# Nanobody substitutions against a DUF305 domain-containing protein

The target was a DUF305 domain-containing protein.

Target sequence: MAGLSLLLAAACAPPDDGPPVNAEDVMFVQMMVQHHRQGIEIAKLGAARATDPELKTLTAAIESTQQSEVEMMLRWLHSWDQPLTPAKDAHDHHGGMPETDVKQIQALKRSRNFEYDLCNLLIAHQDDAVQMAAAEVSGGANPEVQKWAAQVQTSRKGQIDLMMELIKK

Starting nanobody, numbered sequentially along the chain: EVQLVESGGGLVQPGGSLTLSCAASGFTFSDSQMAWYRQAPGKKRELVAGVDADGGTNYMDSVKGRFTISRDNAKNSVYLQMNSLRAEDTAVYYCAALDIIGVFKWYWGQGTLVTVSS

Structure prediction before any mutation:
């Protein structure tokens, strides 16, 4: 396989002449797509059910922003000719396990303190994204992805700060 | 860099109407989340109404049906039509923009005073 892969470079549809892409870039984007889909589901609940208009506004903005980011990430994976989902052996410990987040989302739907629990769930979810992005900044090869990952760190810390302020009211 | 300049505040009798305007510059307005906040004396600043880039709106409960937020992307402007004004609407009103691309932080105008008094 490895030696045949070198000989097949001309036979496979090679990557475009774009910037380099490594395994960390691919894994990061694949994991972030799944993480974002969970974040969008949580934000939709906030936009629909929160009574505090500031929380409604914030979660609607998170939903919209992360939907646009999913579209961008799917375009990256397509342009790299990569699968849209990570390999089954991918570490799910740091990517936010889908099953764990599903249980927390179900608990949120039944919460008697919805706005507080929503904020705490979003804070935890976005902190996970900050950690994933830090790994991409240090280990990725694609300048576009690394630049976006650095922006994720900054913007998600901003989201966390705003939700922390909302909890204190 | 980011500038938000409010206008249209003033003194009005209960039941009256005012239109607040906000001229924005220094960012890509058409992609922004815009809002009006208000702060009454001795109270915390609170979101009154918001409008997203796609035109979706959100209001605090006490102003629903009386206030309308709108945006005009060609003029980089956001408006708040305030009808059926009440004494409790007296506040400094602030135009605000949420930077959703960068640091995810609110930027504020200087405010315009609305006084509802008989």
């Amino acid at each position: 396989m490895a030696g045949l892969s070198l000989l097949l470079a001309a036979a496979c549809a090679p990557p475009d002449d774009g910037p380099p892409v490594n395994a960390e870039d691919v894994m990061f984007v694949q994991m972030m797509v799944q993480h974002h889909r969970q974040g969008i589901e949580i934000a939709k609940l906030g936009a629909a059910r929160a009574t505090d208009p500031e929380l409604k506004t914030l979660t609607a903005a998170i939903e919209s922003t992360q939907q646009s980011e999913v579209e961008m990430m799917l375009r990256w994976l397509h342009s790299w000719d990569q699968p849209l989902t990570p390999a089954k052996d991918a570490h799910d410990h740091h990517g936010g396990m889908p099953e764990t987040d599903v249980k927390q989302i179900q608990a949120l739907k039944r919460s008697r303190n919805f706005e507080y629990d929503l904020c705490n769930l979003l804070i935890a979810h976005q902190d996970d994204a900050v950690q994933m992005a830090a790994a991409e900044v240090s280990g990725g090869a694609n300048p576009e992805v690394q630049k976006w990952a650095a922006q994720v760190q900054t913007s998600r810390k901003g989201q966390i700060d705003l939700m922390m302020e909302l909890i204190k009211k | 860099e980011v500038q938000l300049v409010e206008s249209g505040g003033g003194l009005v009798q209960p039941g009256g109407s005012l239109t607040l305007s906000c001229a924005a510059s220094g960012f890509t307005f058409s992609d922004s989340q815009m809002a009006w906040y208000r702060q009454a004396p001795g109270k915390k600043r609170e979101l009154v109404a918001g409008v997203d880039a796609d035109g979706g709106t959100n209001y605090m409960d006490s102003v629903k049906g009386r206030f309308t937020i709108s945006r005009d992307n060609a003029k980089n402007s956001v408006y708040l039509q305030m009808n059926s004004l009440r004494a409790e609407d007296t506040a400094v009103y602030y135009c605000a923009a949420l930077d959703i691309i960068g640091v995810f932080k609110w930027y504020w105008g200087q405010g315009t005073l609305v006084t509802v008094s008989s």

All structures and outcomes described here were predicted by a model and have not been checked by experiment.

## 1. F104→K

In the nanobody's CDR3, F104 lay against target residues L58, A61, I62, S155, G158, Q159 and L162. With lysine there, predicted affinity was far lower. The model could not place the variant reliably, probably because this largely nonpolar patch offered little to compensate a buried charge.

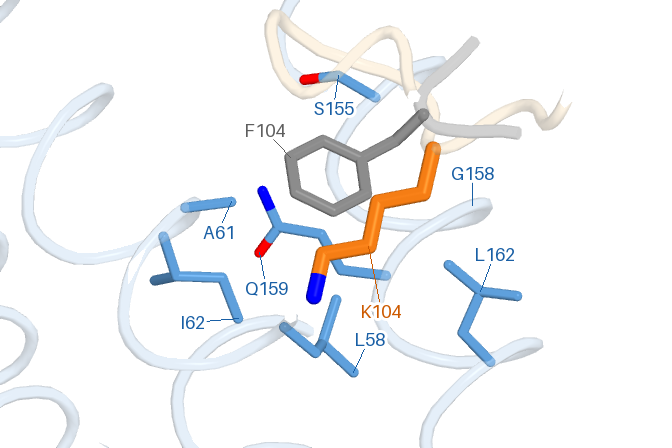
F104→K overlaid on the earlier pose, with the old side chain gray, the new one orange and target L58, A61, I62, S155, G158, Q159 and L162 blue. These views use one predicted model apiece and draw its polar contacts as dashes; the text follows the consensus of the predictions, so the two can differ.

## 2. G102→P

G102, in the same loop, brushed target Q151, T154 and S155. Proline lowered predicted affinity sharply and left the binding mode uncertain. The loop may need a backbone shape or a close approach that glycine allows.

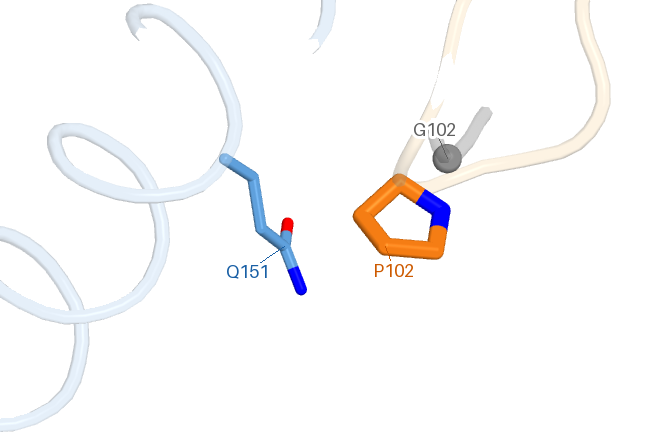
G102→P beside target Q151.

## 3. V103→D

CDR3 residue V103 rested on target T154. Aspartate gave higher predicted affinity, and this variant became the best design so far. D103 made only light contact with target T154, S155 and G158. A charged group may suit this polar edge better than valine, although the contacts alone did not explain the gain.

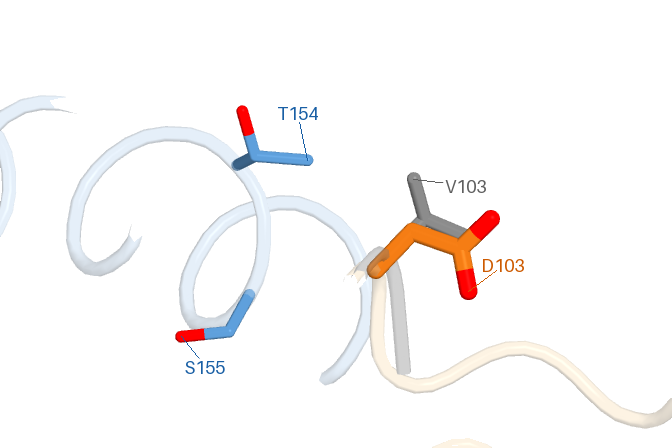
V103→D with target T154 and S155.

## 4. G102→D

This round put aspartate in place of the CDR3 glycine that skimmed target Q151, T154 and S155. Predicted affinity fell far below that of the best design so far, and no dependable pose emerged. Together with the proline result, this suggested little tolerance for a side chain here.

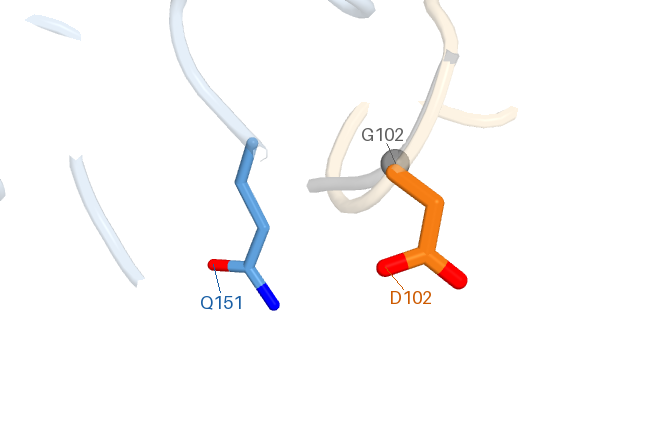
G102→D beside target Q151.

## 5. G102→D + D103→Y

Both nanobody residues lightly touched target T154 and S155, with G102 also near Q151 and D103 near G158. The pair of substitutions had much lower predicted affinity.

D102 hydrogen-bonded to target Q151 and, through its backbone, to T154 and the S155 backbone. Y103 leaned on T154, and target L162 traded contact with nanobody W106 for F104. The new bonds apparently could not repay the loss of the glycine, the aspartate at 103, or both.

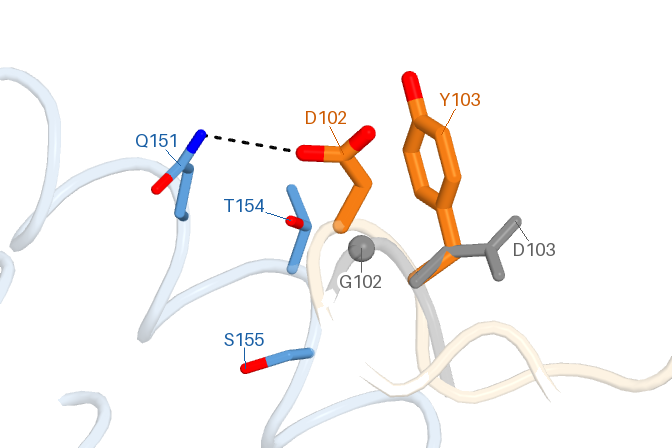
G102→D + D103→Y with target Q151, T154 and S155.

## 6. N58→Y

In CDR2, N58 sat against target K56 and hydrogen-bonded to T57. Predicted affinity dropped steeply with tyrosine. The ring only grazed T57, and nanobody W106 lost its contact with that threonine, though the backbone of nanobody I101 gained a hydrogen bond to target Q151. A short amide probably fitted where the bulky ring could not.

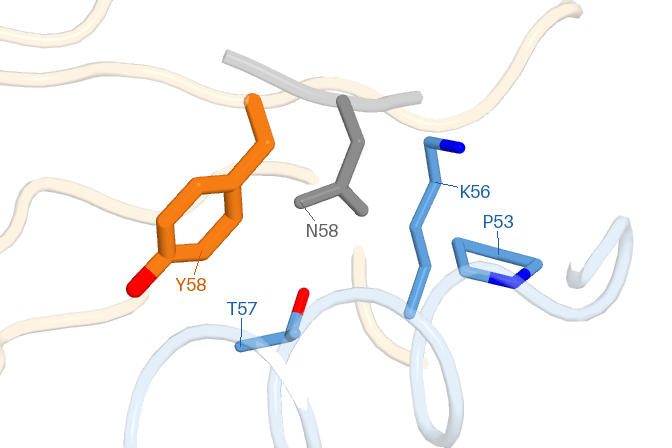
N58→Y with target P53, K56 and T57.

## 7. D103→S

Serine replaced nanobody D103, which lay at the fringe of target T154, S155 and G158. The result was lower predicted affinity. Serine kept the same faint contacts, suggesting that aspartate's advantage came from its charge and that being small and polar was not enough.

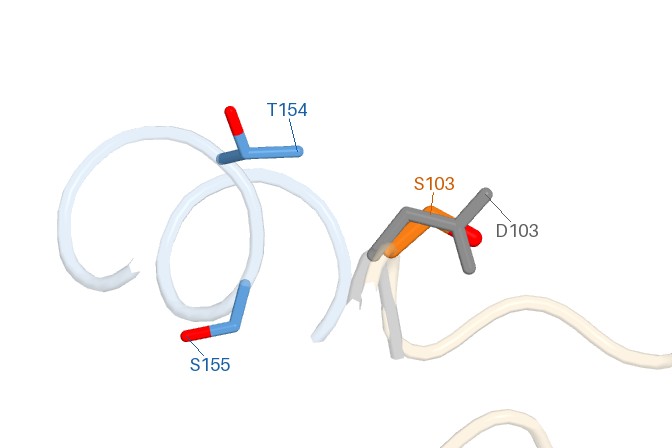
D103→S with target T154 and S155.

## 8. G56→K + D99→G

Neither G56 in CDR2 nor D99 in CDR3 had a persistent contact with the target. Changing both made predicted affinity far lower, and the complex could not be modelled with confidence. Either residue might have supported the shape of its loop, but their effects could not be separated.

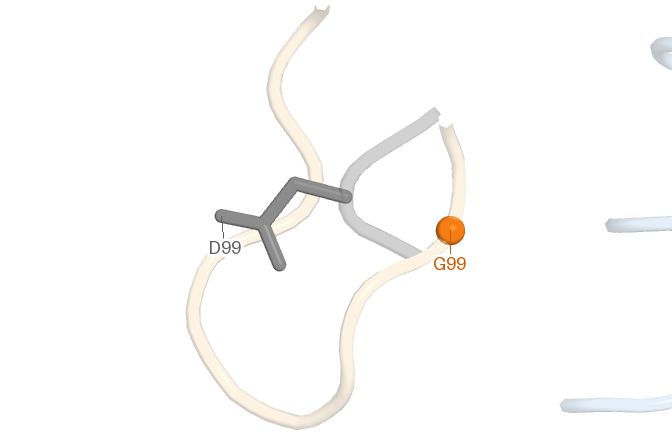
D99→G overlaid on the earlier pose, with no target residue close enough to be drawn.

## 9. S32→F + D52→Q

S32 in CDR1 and D52 in CDR2 both lacked a stable partner on the target. Predicted affinity was higher with these substitutions, and both were carried forward alongside D103.

Q52 now reached target A60, while F32 still made no lasting contact. The longer, neutral glutamine may have suited the small nonpolar alanine, but an indirect contribution from F32 could not be excluded.

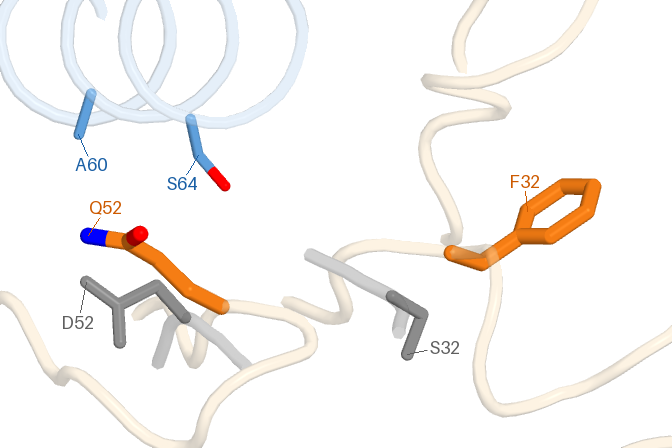
S32→F + D52→Q with target A60 and S64.

## 10. W106→L

The CDR3 residue W106 spanned target T57 and L162. Leucine brought a large drop in predicted affinity, with no reliable placement on the target. Although still hydrophobic, it was probably too small to bridge the two helical segments as the indole ring had.

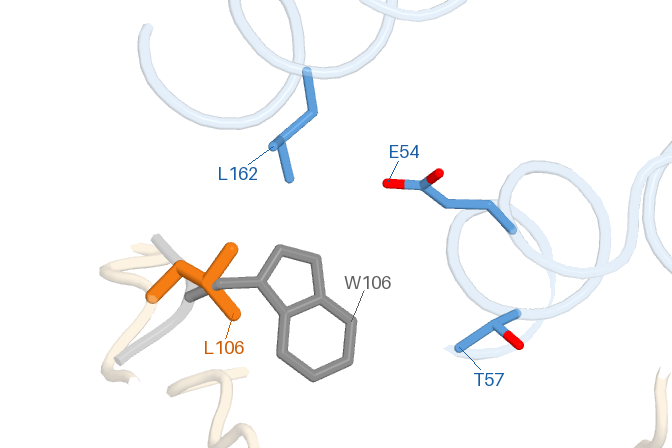
W106→L overlaid on the earlier pose, with target E54, T57 and L162.

## 11. Q33→R

Q33 in CDR1 made glancing contact with target T57 and A61. The arginine variant was far lower in predicted affinity, and its pose was uncertain. A long, charged side chain may have been hard to accommodate so close to the helix.

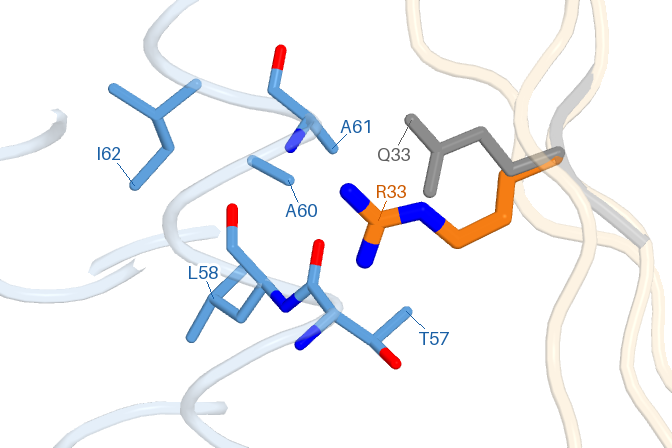
Q33→R overlaid on the earlier pose, with target T57, L58, A60, A61 and I62.

## 12. I100→L

I100 in CDR3 just reached target A61 and T65. Leucine left predicted affinity essentially unchanged, so isoleucine stayed. The same light contacts remained, suggesting that this spot was insensitive to how the side chain branched.

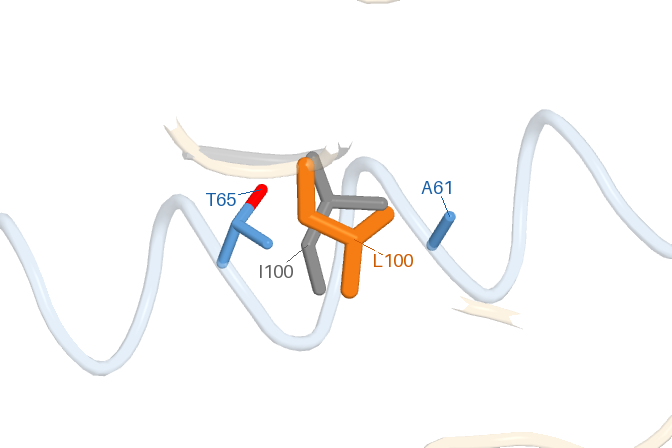
I100→L with target A61 and T65.

## 13. D103→K

This substitution reversed the charge of nanobody D103, in loose contact with target T154, S155 and G158. Predicted affinity went down. Lysine settled against T154, as valine and tyrosine had, so closer packing there seemed to matter less than a negative charge. No contact revealed a partner for that charge.

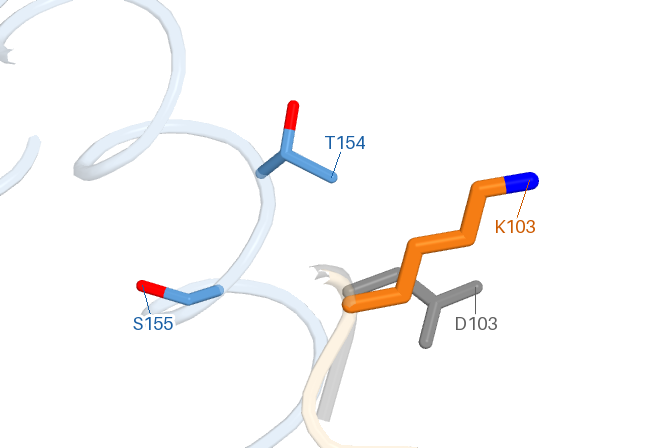
D103→K with target T154 and S155.

## 14. I100→V + D103→S

Within CDR3, I100 grazed target A61 and T65, and D103 grazed T154, S155 and G158. The double substitution was about level with the best design so far in predicted affinity and was not kept.

Both new residues retained those light contacts. Nanobody G102 gained a backbone-to-backbone hydrogen bond with target S155, F104 exchanged target L58 for L162, and W106 picked up L58. These shifts may have offset the cost of serine seen in round 7, but valine could not be credited, since nanobody positions 32 and 52 had also changed by then.

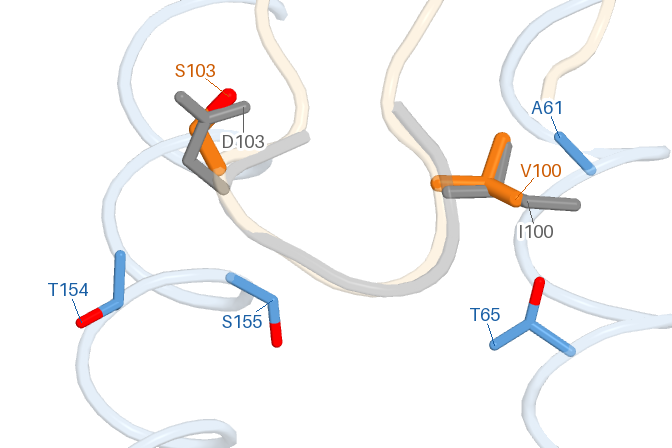
I100→V + D103→S with target A61, T65, T154 and S155.

## 15. Q33→V

Valine took the place of the CDR1 glutamine that brushed target T57 and A61. Predicted affinity rose, making this the best design so far.

V33 touched the same residues just as lightly, but other nanobody contacts shifted. Q52 hydrogen-bonded to the backbone of target T57, M60 met target P53, and L98 met target L58. Meanwhile, F104 lost its packing with target L58 and A61, and W106 with T57. A compact side chain probably let its neighbours settle in a way that the longer glutamine and arginine did not.

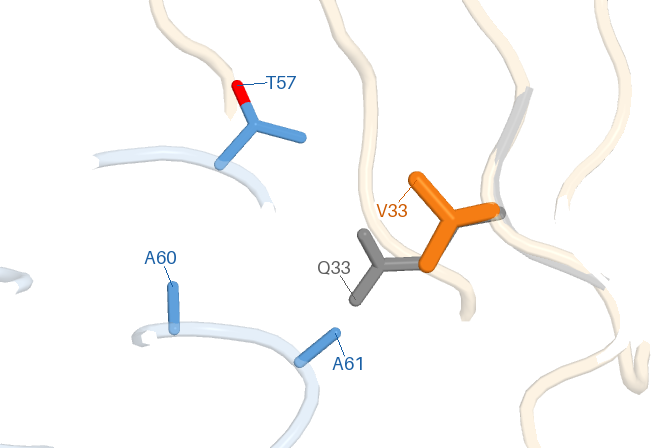
Q33→V with target T57, A60 and A61.

## 16. F104→Y + W106→V

Nanobody F104 nestled among target I62, S155, G158, Q159 and L162, while W106 covered target L58 and L162. Replacing both gave lower predicted affinity.

Y104 kept the phenylalanine's contacts, added target L58 and hydrogen-bonded to T65, whereas V106 scarcely reached L162. Elsewhere in the nanobody, I100 packed against target T65 and the G102 backbone bonded to Q151, but L47 and L98 lost their packing with target T57 and L58, respectively. Given round 10, losing the tryptophan was the likelier cause, though tyrosine was never tested alone.

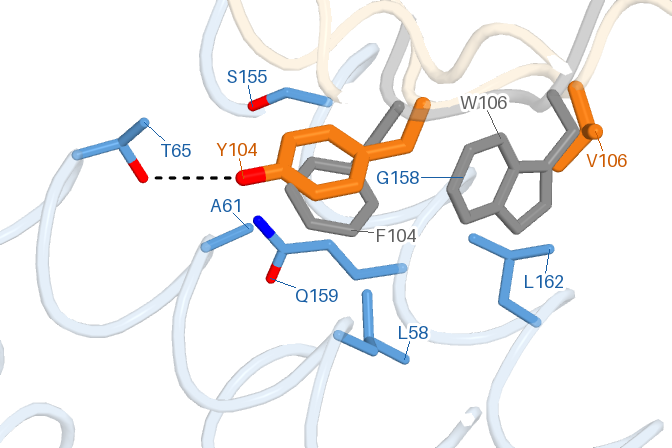
F104→Y + W106→V with target L58, A61, T65, S155, G158, Q159 and L162.

## The best design and what the target favors

The best design overall came from round 15 and carried S32→F + Q33→V + D52→Q + V103→D. Its predicted affinity was far higher than that of the starting nanobody, and its interface was modelled with confidence.

Final sequence: EVQLVESGGGLVQPGGSLTLSCAASGFTFSDFVMAWYRQAPGKKRELVAGVQADGGTNYMDSVKGRFTISRDNAKNSVYLQMNSLRAEDTAVYYCAALDIIGDFKWYWGQGTLVTVSS

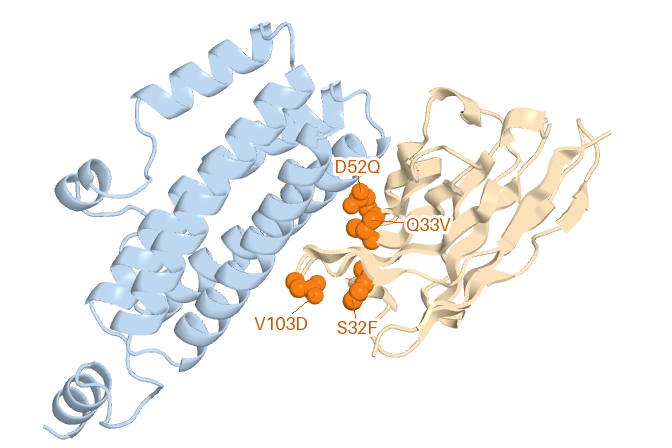
The final complex, with the target pale blue, the nanobody pale orange and the side chains that differ from the start as orange spheres.

The predictions favored large aromatic residues at nanobody positions 104 and 106, which together with L98 covered the helical patch around target L58, I62 and L162. Along target residues 53 to 61, they favored a mix of hydrogen bonds and packing. Nanobody Y37 bonded to E54, N58 to T57 and the P53 backbone, and Q52 to the T57 backbone, while L47 and M60 added nonpolar contact. Y37, L47, M60 and L98 were never varied, so their roles rested on modelled contacts alone.

At the nanobody's lighter contacts, the predictions favored compact valine at 33, glycine at 102 and aspartate at 103, and tolerated similar aliphatic residues at 100. They argued against positive charge at 33, 103 or 104, a bulky ring at 58, a smaller side chain at 106, replacing G102, and changing G56 and D99 together.